# Substitutions in an antibody Fv against a plasmid stabilization protein

The target is a plasmid stabilization protein from Anaerolineae.

Target sequence: MGYYNIEVDKEVCKDIRRLPGSIRQRVWKAIRSLENNITPHNSKELDTEKAGIQLDADSKLYRIRIGVWRIIYFVEEDYQQVSVLGVRKRPPYQYDDLKKLFDRIQ

Starting Fv, with VH and VL each numbered sequentially: VH: EVKLVESGGGLVQPGGSLRLSCATSGFSFDNSQMAWVRQPPGKALEWLAFIRNGVLRTTTDYSASVKGRFTISRDNSQSILYLQMNTLRAEDSATYYCARRKLNGGPAAYWGQGTLVTVSA VL: QVLMTQTPLSLPVSLGDQASISCRSSQSLLNSNGKRRFEWYLQKPGQSPKLLIYKISNRASGVPDRFSGSGSGTDFTLKISRVEAEDLGVYYCFQSLLSPPTFGGGTKLEIK

Computed backbone of the complex, before any changes:
């Protein structure tokens, strides 16, 4: 079944392992659920123009809110691919940080 | 600099086995979708197999021509892609390429130089 | 399995000419989902394949703007507005929308 392949970078996996136990499980559950729904109700599209990120028309950058934590992920609809770029504690999103996360997986 | 270097090709008898390696560097191998593609001398490219490391499962798929005989695998700690080729036939003679799919855009943007496999009695 | 038929098999041109290469799939590659898993590759003599076009019409990094891709459904076209000597080689179309992924049979671009 699965409509989207979900990849999680090695560094992101390390970051998730360092989360508090209950948050860690909720983060993994949210990530796995992206296979069937890339825009759950707690998702928000991020402004890639302000971050200096140029995307193809089928591609978008999102975050999922879990408490004070945000899961940042990139979706390519043409290739049915989700790439989890990072997990951030409720920071003001700096455009350089989003750019760095995106560039790391390029 | 992204690098892909195939090795392990050579001369082998029909029914034999061979393992190809693709050593990689310059990119995040763990979150890359990798593929093997072959080209018999003077003929068209043929897609063989892919592997990707998804959070739910590692996913592989094979062309009908090699399914059951070839196995794609990866060693993420060493950043090496493998192709185990069993029960080789004359029609498996080809140059074998490894390729990396670029995340943004998803196509096979990077290819190795290829390694030649010759299956003859 | 999706059959990808390229025409012509061989395309001799003079430098500066426009060239057009056709790829026809045995099944529709664009459906109600709009997925565009279709690429063009160039293999120059003695070299590995190189990506030219992805998602039907997007040029890969470093590919000159004289290359353009178009198409939908079963009919896809690669155009070269002004052929240069470096464009010599075999062009392959490729789809990965329907399993298994398949290449076309190739079109050899030859400079007179």
């Amino acid at each position: 079944m699965g409509y989207y392949n979900i990849e999680v970078d090695k560094e992101v996996c390390k970051d998730i392992r360092r989360l508090p136990g209950s948050i860690r499980q909720r983060v993994w559950k949210a990530i796995r659920s992206l296979e069937n729904n890339i825009t759950p109700h707690n998702s928000k599209e991020l402004d890639t123009e302000k971050a200096g990120i140029q995307l193809d028309a089928d591609s978008k950058l999102y975050r999922i809110r879990i408490g004070v934590w945000r899961i940042i992920y990139f979706v390519e609809e043409d290739y049915q691919q989700v790439s989890v770029l990072g997990v951030r504690k409720r920071p003001p999103y700096q455009y350089d940080d989003l750019k760095k996360l995106f560039d790391r997986i390029q | 600099e992204v690098k892909l270097v195939e090795s392990g090709g050579g001369l082998v008898q029909p029914g034999g086995s061979l393992r190809l390696s693709c050593a990689t560097s310059g990119f995040s191998f763990d979150n890359s979708q990798m593929a093997w593609v072959r080209q018999p001398p003077g003929k068209a490219l043929e897609w063989l197999a892919f592997i990707r490391n998804g959070v739910l499962r590692t996913t592989t798929d094979y062309s009908a021509s090699v399914k059951g005989r070839f196995t794609i695998s990866r060693d993420n700690s060493q950043s090496i892609l493998y192709l185990q080729m069993n029960t080789l036939r004359a029609e498996d003679s080809a140059t074998y390429y490894c390729a990396r799919r670029k995340l943004n855009g998803g196509p096979a943007a990077y290819w190795g130089q290829g390694t030649l496999v010759t299956v003859s009695a | 399995q999706v059959l990808m038929t390229q025409t012509p098999l061989s395309l001799p041109v003079s430098l500066g000419d426009q060239a057009s290469i056709s790829c026809r799939s045995s099944q529709s590659l664009l459906n109600s989902n709009g997925k565009r898993r279709f690429e063009w590759y160039l293999q120059k003599p003695g070299q590995s394949p190189k990506l030219l076009i992805y998602k039907i019409s997007n040029r890969a990094s470093g590919v000159p703007d004289r290359f353009s891709g178009s198409g939908s459904g079963t009919d896809f076209t690669l155009k070269i507005s002004r052929v240069e000597a470096e464009d010599l080689g075999v062009y392959y179309c490729f789809q990965s929308l329907l399993s298994p992924p398949t290449f076309g049979g190739g079109t050899k671009l030859e400079i007179k």

Nothing here was measured: all structures and outcomes are computed predictions.

## VH Leu103→Ser + VL Arg36→Asp

Compared with the starting design, does this pair improve binding? No, predicted binding declines, and the pair is dropped.

VH Leu103 in CDR-H3 rests against target Ser83 and Ile105. VL Arg36 in CDR-L1 lies against target Asp78, forming a salt bridge and a hydrogen bond from its own backbone. The variant cannot be placed reliably, so its contacts are unknown. Serine offers less nonpolar surface and aspartate may repel target Asp78, so either could be responsible.

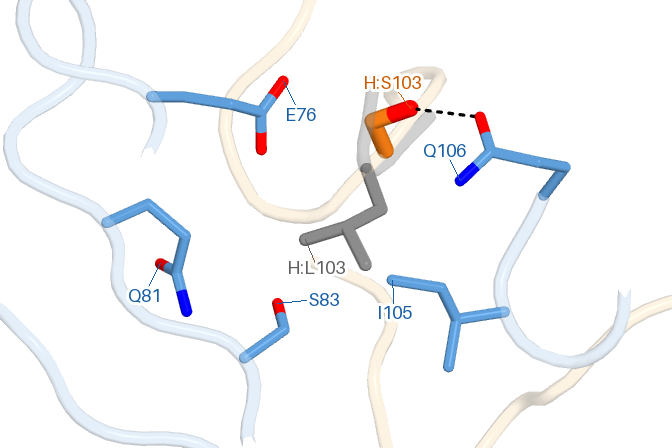
VH Leu103→Ser near target Ser83 and Ile105, with the old side chain gray, the new one orange and target residues blue. Here and below, any dashes link polar atoms that lie close in one sampled model; only those that persist from model to model count as bonds in the text.

## VH Leu56→Val + VL Pro101→Phe

In which direction, if any, does this pair move binding? Neither: predicted binding is about the same, and the starting design stays.

In CDR-H2, VH Leu56 touches Arg32 and Glu35 on a target helix, while the shorter valine reaches only the arginine. VL position 101 in CDR-L3 makes no lasting contact as either residue. Hydrogen bonds to target Gln80 and Asp56 are lost elsewhere, with no evident net cost.

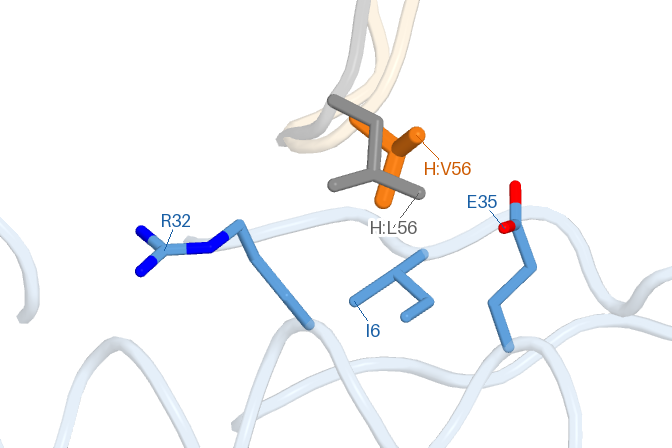
VH Leu56→Val with target Ile6, Arg32 and Glu35.

## VH Ser28→Asn + VH Pro107→Leu

Gain, loss or no change from this pair? A predicted gain, making this the best design so far.

VH Asn28 in CDR-H1 keeps serine's hydrogen bond to target Asp9. In CDR-H3, VH Pro107 only grazes target Tyr79, whereas leucine settles against it. Elsewhere, VH Arg101 gains a salt bridge to target Glu76, and VL Arg36 loses its bridge to target Asp78. Covering an aromatic ring with leucine plausibly helps, but the trial does not separate the substitutions.

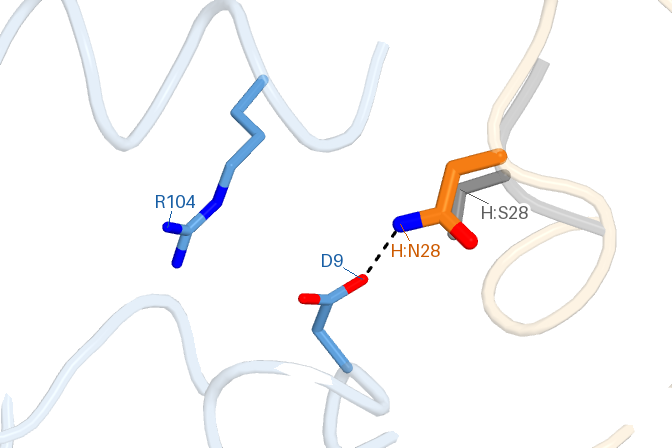
VH Ser28→Asn with target Asp9 and Arg104.

## VL Arg37→Pro

Does proline here change how sticky the binder is toward the target? Yes, it is predicted to be less sticky, and arginine stays.

VL Arg37 in CDR-L1 lies along target Asp78 and Tyr79, hydrogen bonding to their backbone and to target Gln80. Proline cannot donate these bonds and only brushes the site. Neighbouring VL Arg36 also loses its hold on target Asp78, suggesting that the rigid ring disturbs the loop.

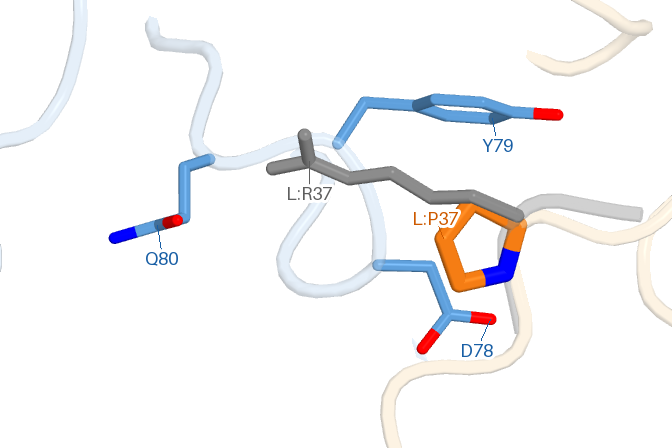
VL Arg37→Pro with target Asp78, Tyr79 and Gln80.

## VL Arg36→Tyr

Does this variant outperform the best design so far? No, it underperforms in the prediction and is set aside.

Tyrosine scarcely reaches target Asp78, giving up arginine's close contact and backbone hydrogen bond. Target Tyr79 also changes partners, losing VH Leu107 and VL Glu39 while gaining VH Arg101 and VH Gly105. A stiff ring seems a poor replacement for arginine's long, flexible chain.

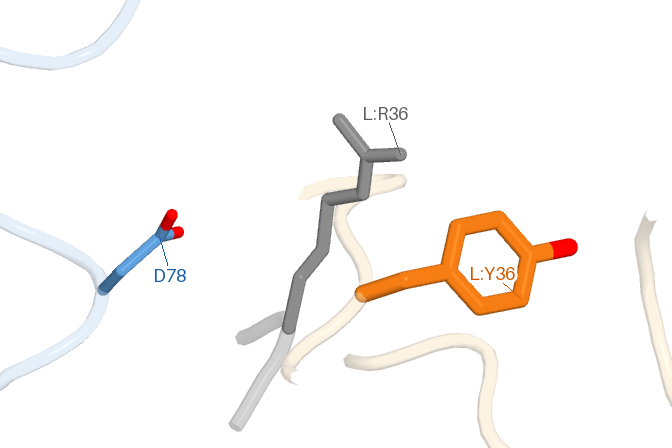
VL Arg36→Tyr with target Asp78.

## VL Lys35→Gln

Would glutamine here make the binder better? Probably, yes: predicted binding improves, and the substitution is carried forward.

VL Lys35 in CDR-L1 rests against target Asp78 and Gln80. Glutamine keeps those contacts and adds hydrogen bonds to target Gln80 and the backbone of target Glu77. Its amide can both donate and accept, which may suit this polar patch better than lysine's donor-only tip. VH Asn104 also gains a hydrogen bond to target Asp56.

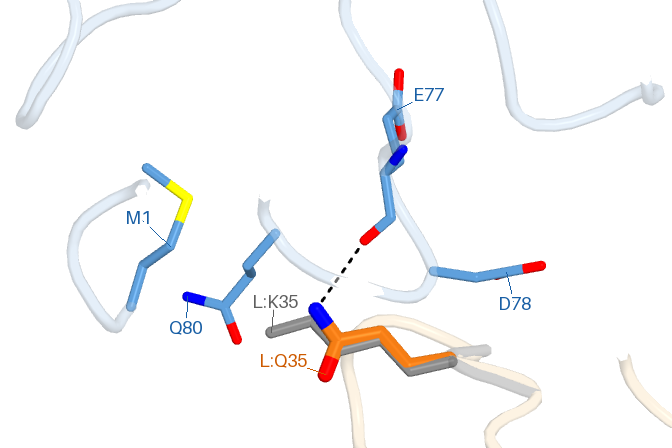
VL Lys35→Gln with target Glu77, Asp78 and Gln80.

## VH Asn53→His + VL Arg36→Gln

Against the best design so far, does this pair improve binding? No, predicted binding declines sharply, and neither is kept.

VH position 53 in CDR-H2 stays at the fringe, where asparagine skims target Glu7 and histidine also skims target Ile6. VL Gln36 loses the backbone hydrogen bond and close fit to target Asp78. That looks the likelier cause, though a cost from histidine cannot be excluded.

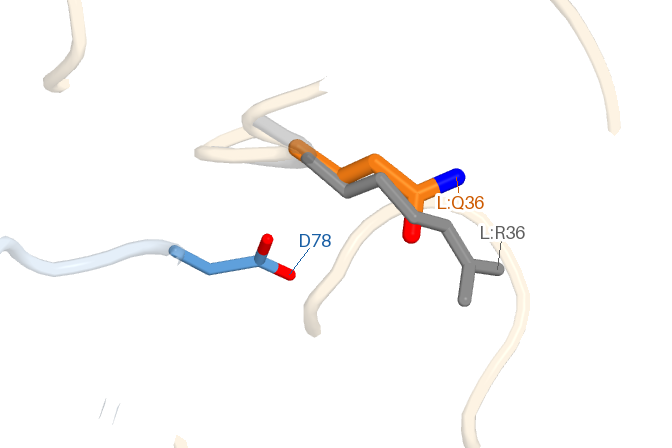
VL Arg36→Gln with target Asp78.

## VL Arg36→Asp

Which way, if at all, does binding move with this substitution alone? Steeply downward in the prediction, so arginine remains.

Aspartate makes only a glancing contact with target Asp78, and the backbone hydrogen bond disappears. VH Asn104 also loses hydrogen bonds to target Asp56 and Ser59. Charge repulsion may add to the damage, but neutral tyrosine also fares worse than arginine, so lost fit probably matters too.

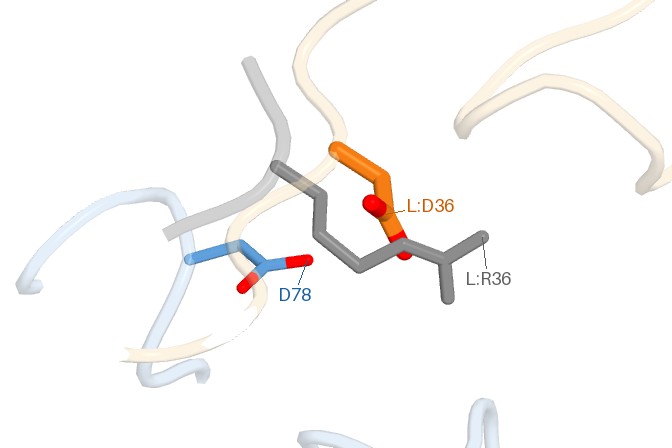
VL Arg36→Asp with target Asp78.

## VH Asn53→Trp

Gain, loss or no change from tryptophan here? Essentially no predicted change, and it is not adopted.

Asparagine grazes target Glu7, and the much larger tryptophan merely grazes target Asn5 and Glu7. This CDR-H2 position appears to have room for bulk without offering a pocket that rewards it.

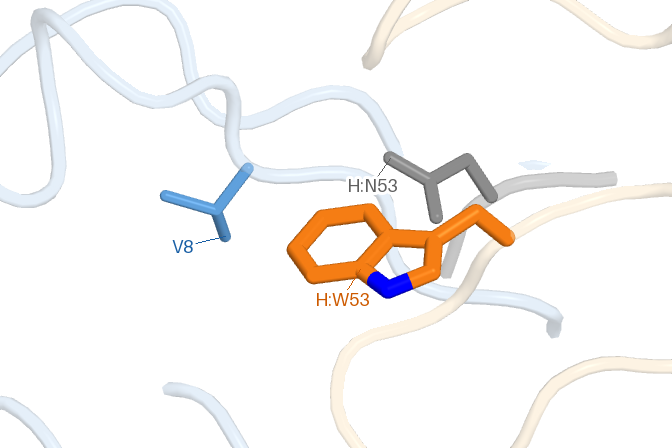
VH Asn53→Trp with target Val8.

## VH Leu56→Glu + VL Arg37→Tyr

Does this pair leave the binder more sticky, less sticky or the same? Far less sticky, by prediction, and both are discarded.

No dependable bound arrangement emerges, so only the old contacts offer clues. Glutamate puts a negative charge where VH Leu56 touches target Arg32 and the acidic Glu35. Tyrosine is unlikely to reproduce the hydrogen bonds from VL Arg37 to target Asp78, Tyr79 and Gln80. Either or both could account for the loss.

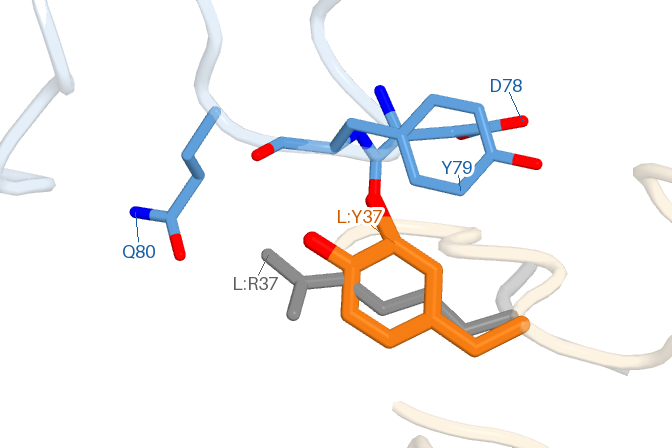
VL Arg37→Tyr with target Asp78, Tyr79 and Gln80.

## VL Arg36→Ala

Does the alanine variant outperform the best design so far? No, it is predicted to underperform and is not retained.

Alanine loses arginine's hold on target Asp78 and finds no other stable partner. Distant contacts shift too: VH Val55 leaves target Trp28, and VH Arg52 gains a hydrogen bond to the backbone of target Tyr79. Since alanine adds neither bulk nor negative charge, arginine itself seems to help seat the binder.

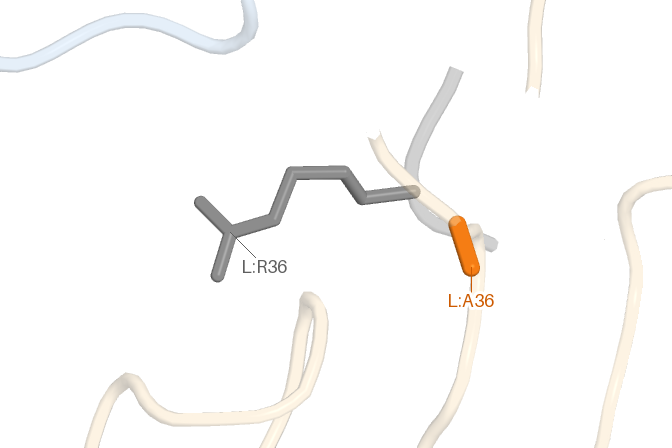
VL Arg36→Ala, with the old binder laid onto the new pose and no target residue near enough to draw.

## VH Arg100→Asn

Would asparagine here make the binder better? Probably not; predicted binding looks unchanged, and the best design so far stands.

VH Arg100 in CDR-H3 only brushes target Ile105 and Gln106, so asparagine probably gives up little by losing touch. Nearby, VH Asn104 trades hydrogen bonds to target Asp56 and Ser59 for a bond to the backbone of target Gln54 and contact with target Leu55.

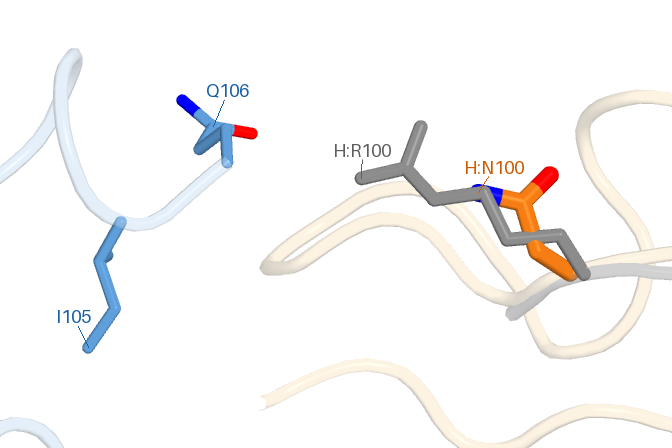
VH Arg100→Asn with target Ile105 and Gln106.

## VL Arg36→Lys + VL Tyr54→Phe

Compared with the best design so far, does this pair improve binding? No, modelled binding declines, and the pair is dropped.

VL Lys36 preserves the positive charge and the backbone hydrogen bond to target Asp78, but not arginine's snug contact. In the framework, VL Phe54 lacks the hydroxyl through which tyrosine bonds to target Asp56, and it hardly meets that residue. Each conservative substitution removes something specific, and their shares of the loss are unknown.

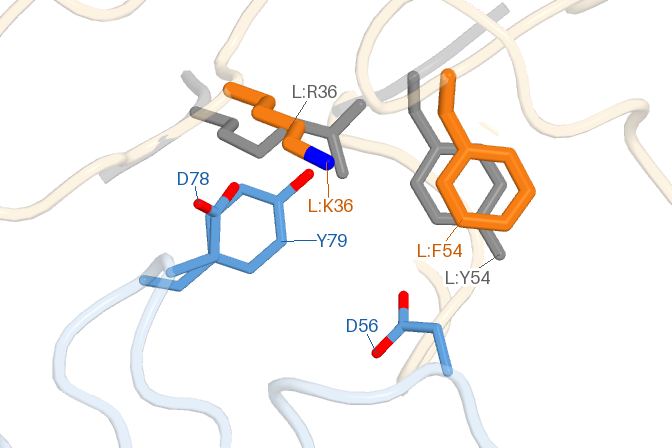
VL Arg36→Lys + VL Tyr54→Phe with target Asp56, Asp78 and Tyr79.

## VH Asn104→Thr

In which direction, if any, does threonine here move binding? Downward: computed binding deteriorates, and asparagine stays.

The side chain of VH Asn104 in CDR-H3 hydrogen bonds to target Asp56, Ser59 and Glu76. Threonine keeps the bond from its backbone to target Glu76 and leans on target Phe74, but loses the side-chain bonds. Its short, branched shape probably cannot span this polar site as the amide does.

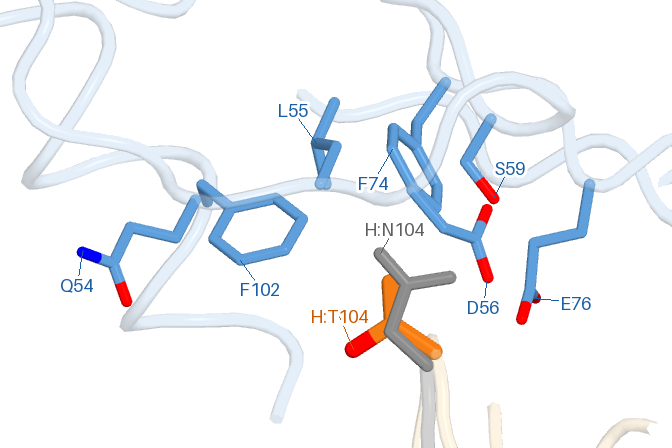
VH Asn104→Thr with target Asp56, Ser59, Phe74 and Glu76.

## VH Asn53→Glu + VH Leu56→Val

Gain, loss or no change from these CDR-H2 substitutions? A predicted gain, and both are carried forward.

VH Glu53 remains peripheral, skimming target Asn5, Ile6 and Glu7, while VH Val56 keeps leucine's contacts with target Arg32 and Glu35. Elsewhere, VH Asn104 loses hydrogen bonds to target Asp56 and Ser59. The contacts do not explain the gain. Valine's earlier neutral showing came with another partner in another background, so glutamate cannot take sole credit.

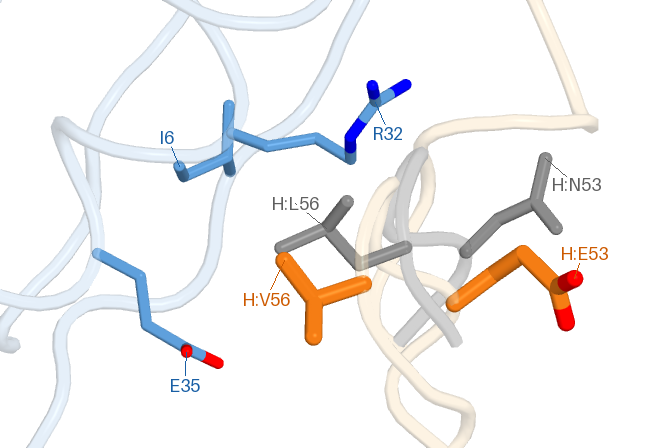
VH Asn53→Glu + VH Leu56→Val with target Ile6, Arg32 and Glu35.

## VH Ala108→Leu

Does leucine here change how sticky the binder is? Yes, it is predicted to be stickier, and the substitution is kept.

Neither residue at this CDR-H3 position makes lasting contact with the target. The new interaction is in CDR-H2, where the backbone of VH Gly54 hydrogen bonds to target Asn5. Leucine may act indirectly by steadying the binder's loops, but the contacts do not establish a cause.

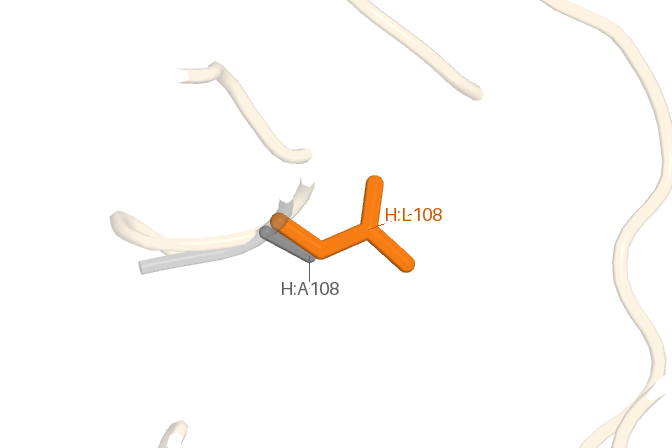
VH Ala108→Leu, with no target residue near enough to draw.

## The resulting design and the target's preferences

The overall best design carries VH Ser28→Asn + VH Asn53→Glu + VH Leu56→Val + VH Pro107→Leu + VH Ala108→Leu + VL Lys35→Gln. It is predicted to bind far better than the start, with a confidently modelled interface.

Final sequence: VH: EVKLVESGGGLVQPGGSLRLSCATSGFNFDNSQMAWVRQPPGKALEWLAFIREGVVRTTTDYSASVKGRFTISRDNSQSILYLQMNTLRAEDSATYYCARRKLNGGLLAYWGQGTLVTVSA VL: QVLMTQTPLSLPVSLGDQASISCRSSQSLLNSNGQRRFEWYLQKPGQSPKLLIYKISNRASGVPDRFSGSGSGTDFTLKISRVEAEDLGVYYCFQSLLSPPTFGGGTKLEIK

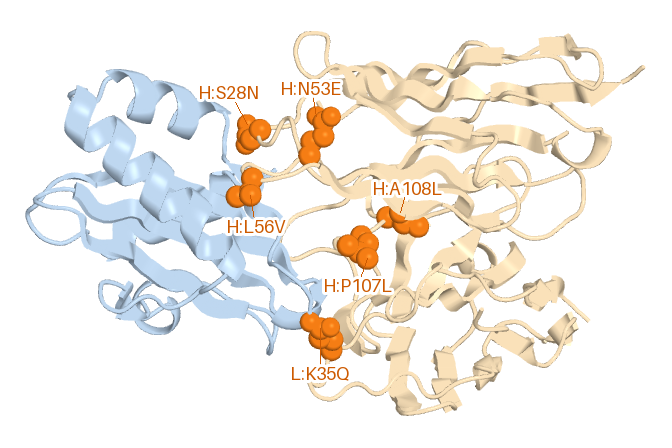
The whole final complex, with the target pale blue, the binder pale orange and side chains that differ from the start as orange spheres.

The predictions favor a close, hydrogen-bonded fit around target Glu77 to Gln80. That means glutamine at VL 35, arginine's reach at VL 36 and arginine's donor groups at VL 37. Leucine at VH 107 supplies nonpolar cover for target Tyr79, though it is tested only in a pair.

Around acidic target Asp56, Asp58 and Glu76, they favor polar and positive partners: the amide of VH Asn104, probably the hydroxyl of VL Tyr54, and the charges of VL Lys55 and VH Arg101. Nonpolar side chains complete the modelled interface, with VH Val55 against target Ile6, Val8 and Trp28, VH Phe29 against target Val8 and Leu85, and VH Leu103 against target Ile105. Of these, only VH Asn104 is tested alone, so the other roles rest mainly on modelled contacts.

The predictions argue against replacing VL Arg36, especially with an acid, putting proline at VL 37, or shortening VH Asn104 to threonine. They leave more freedom at VH 53, 100 and 108, where direct contact with the target is slight or absent.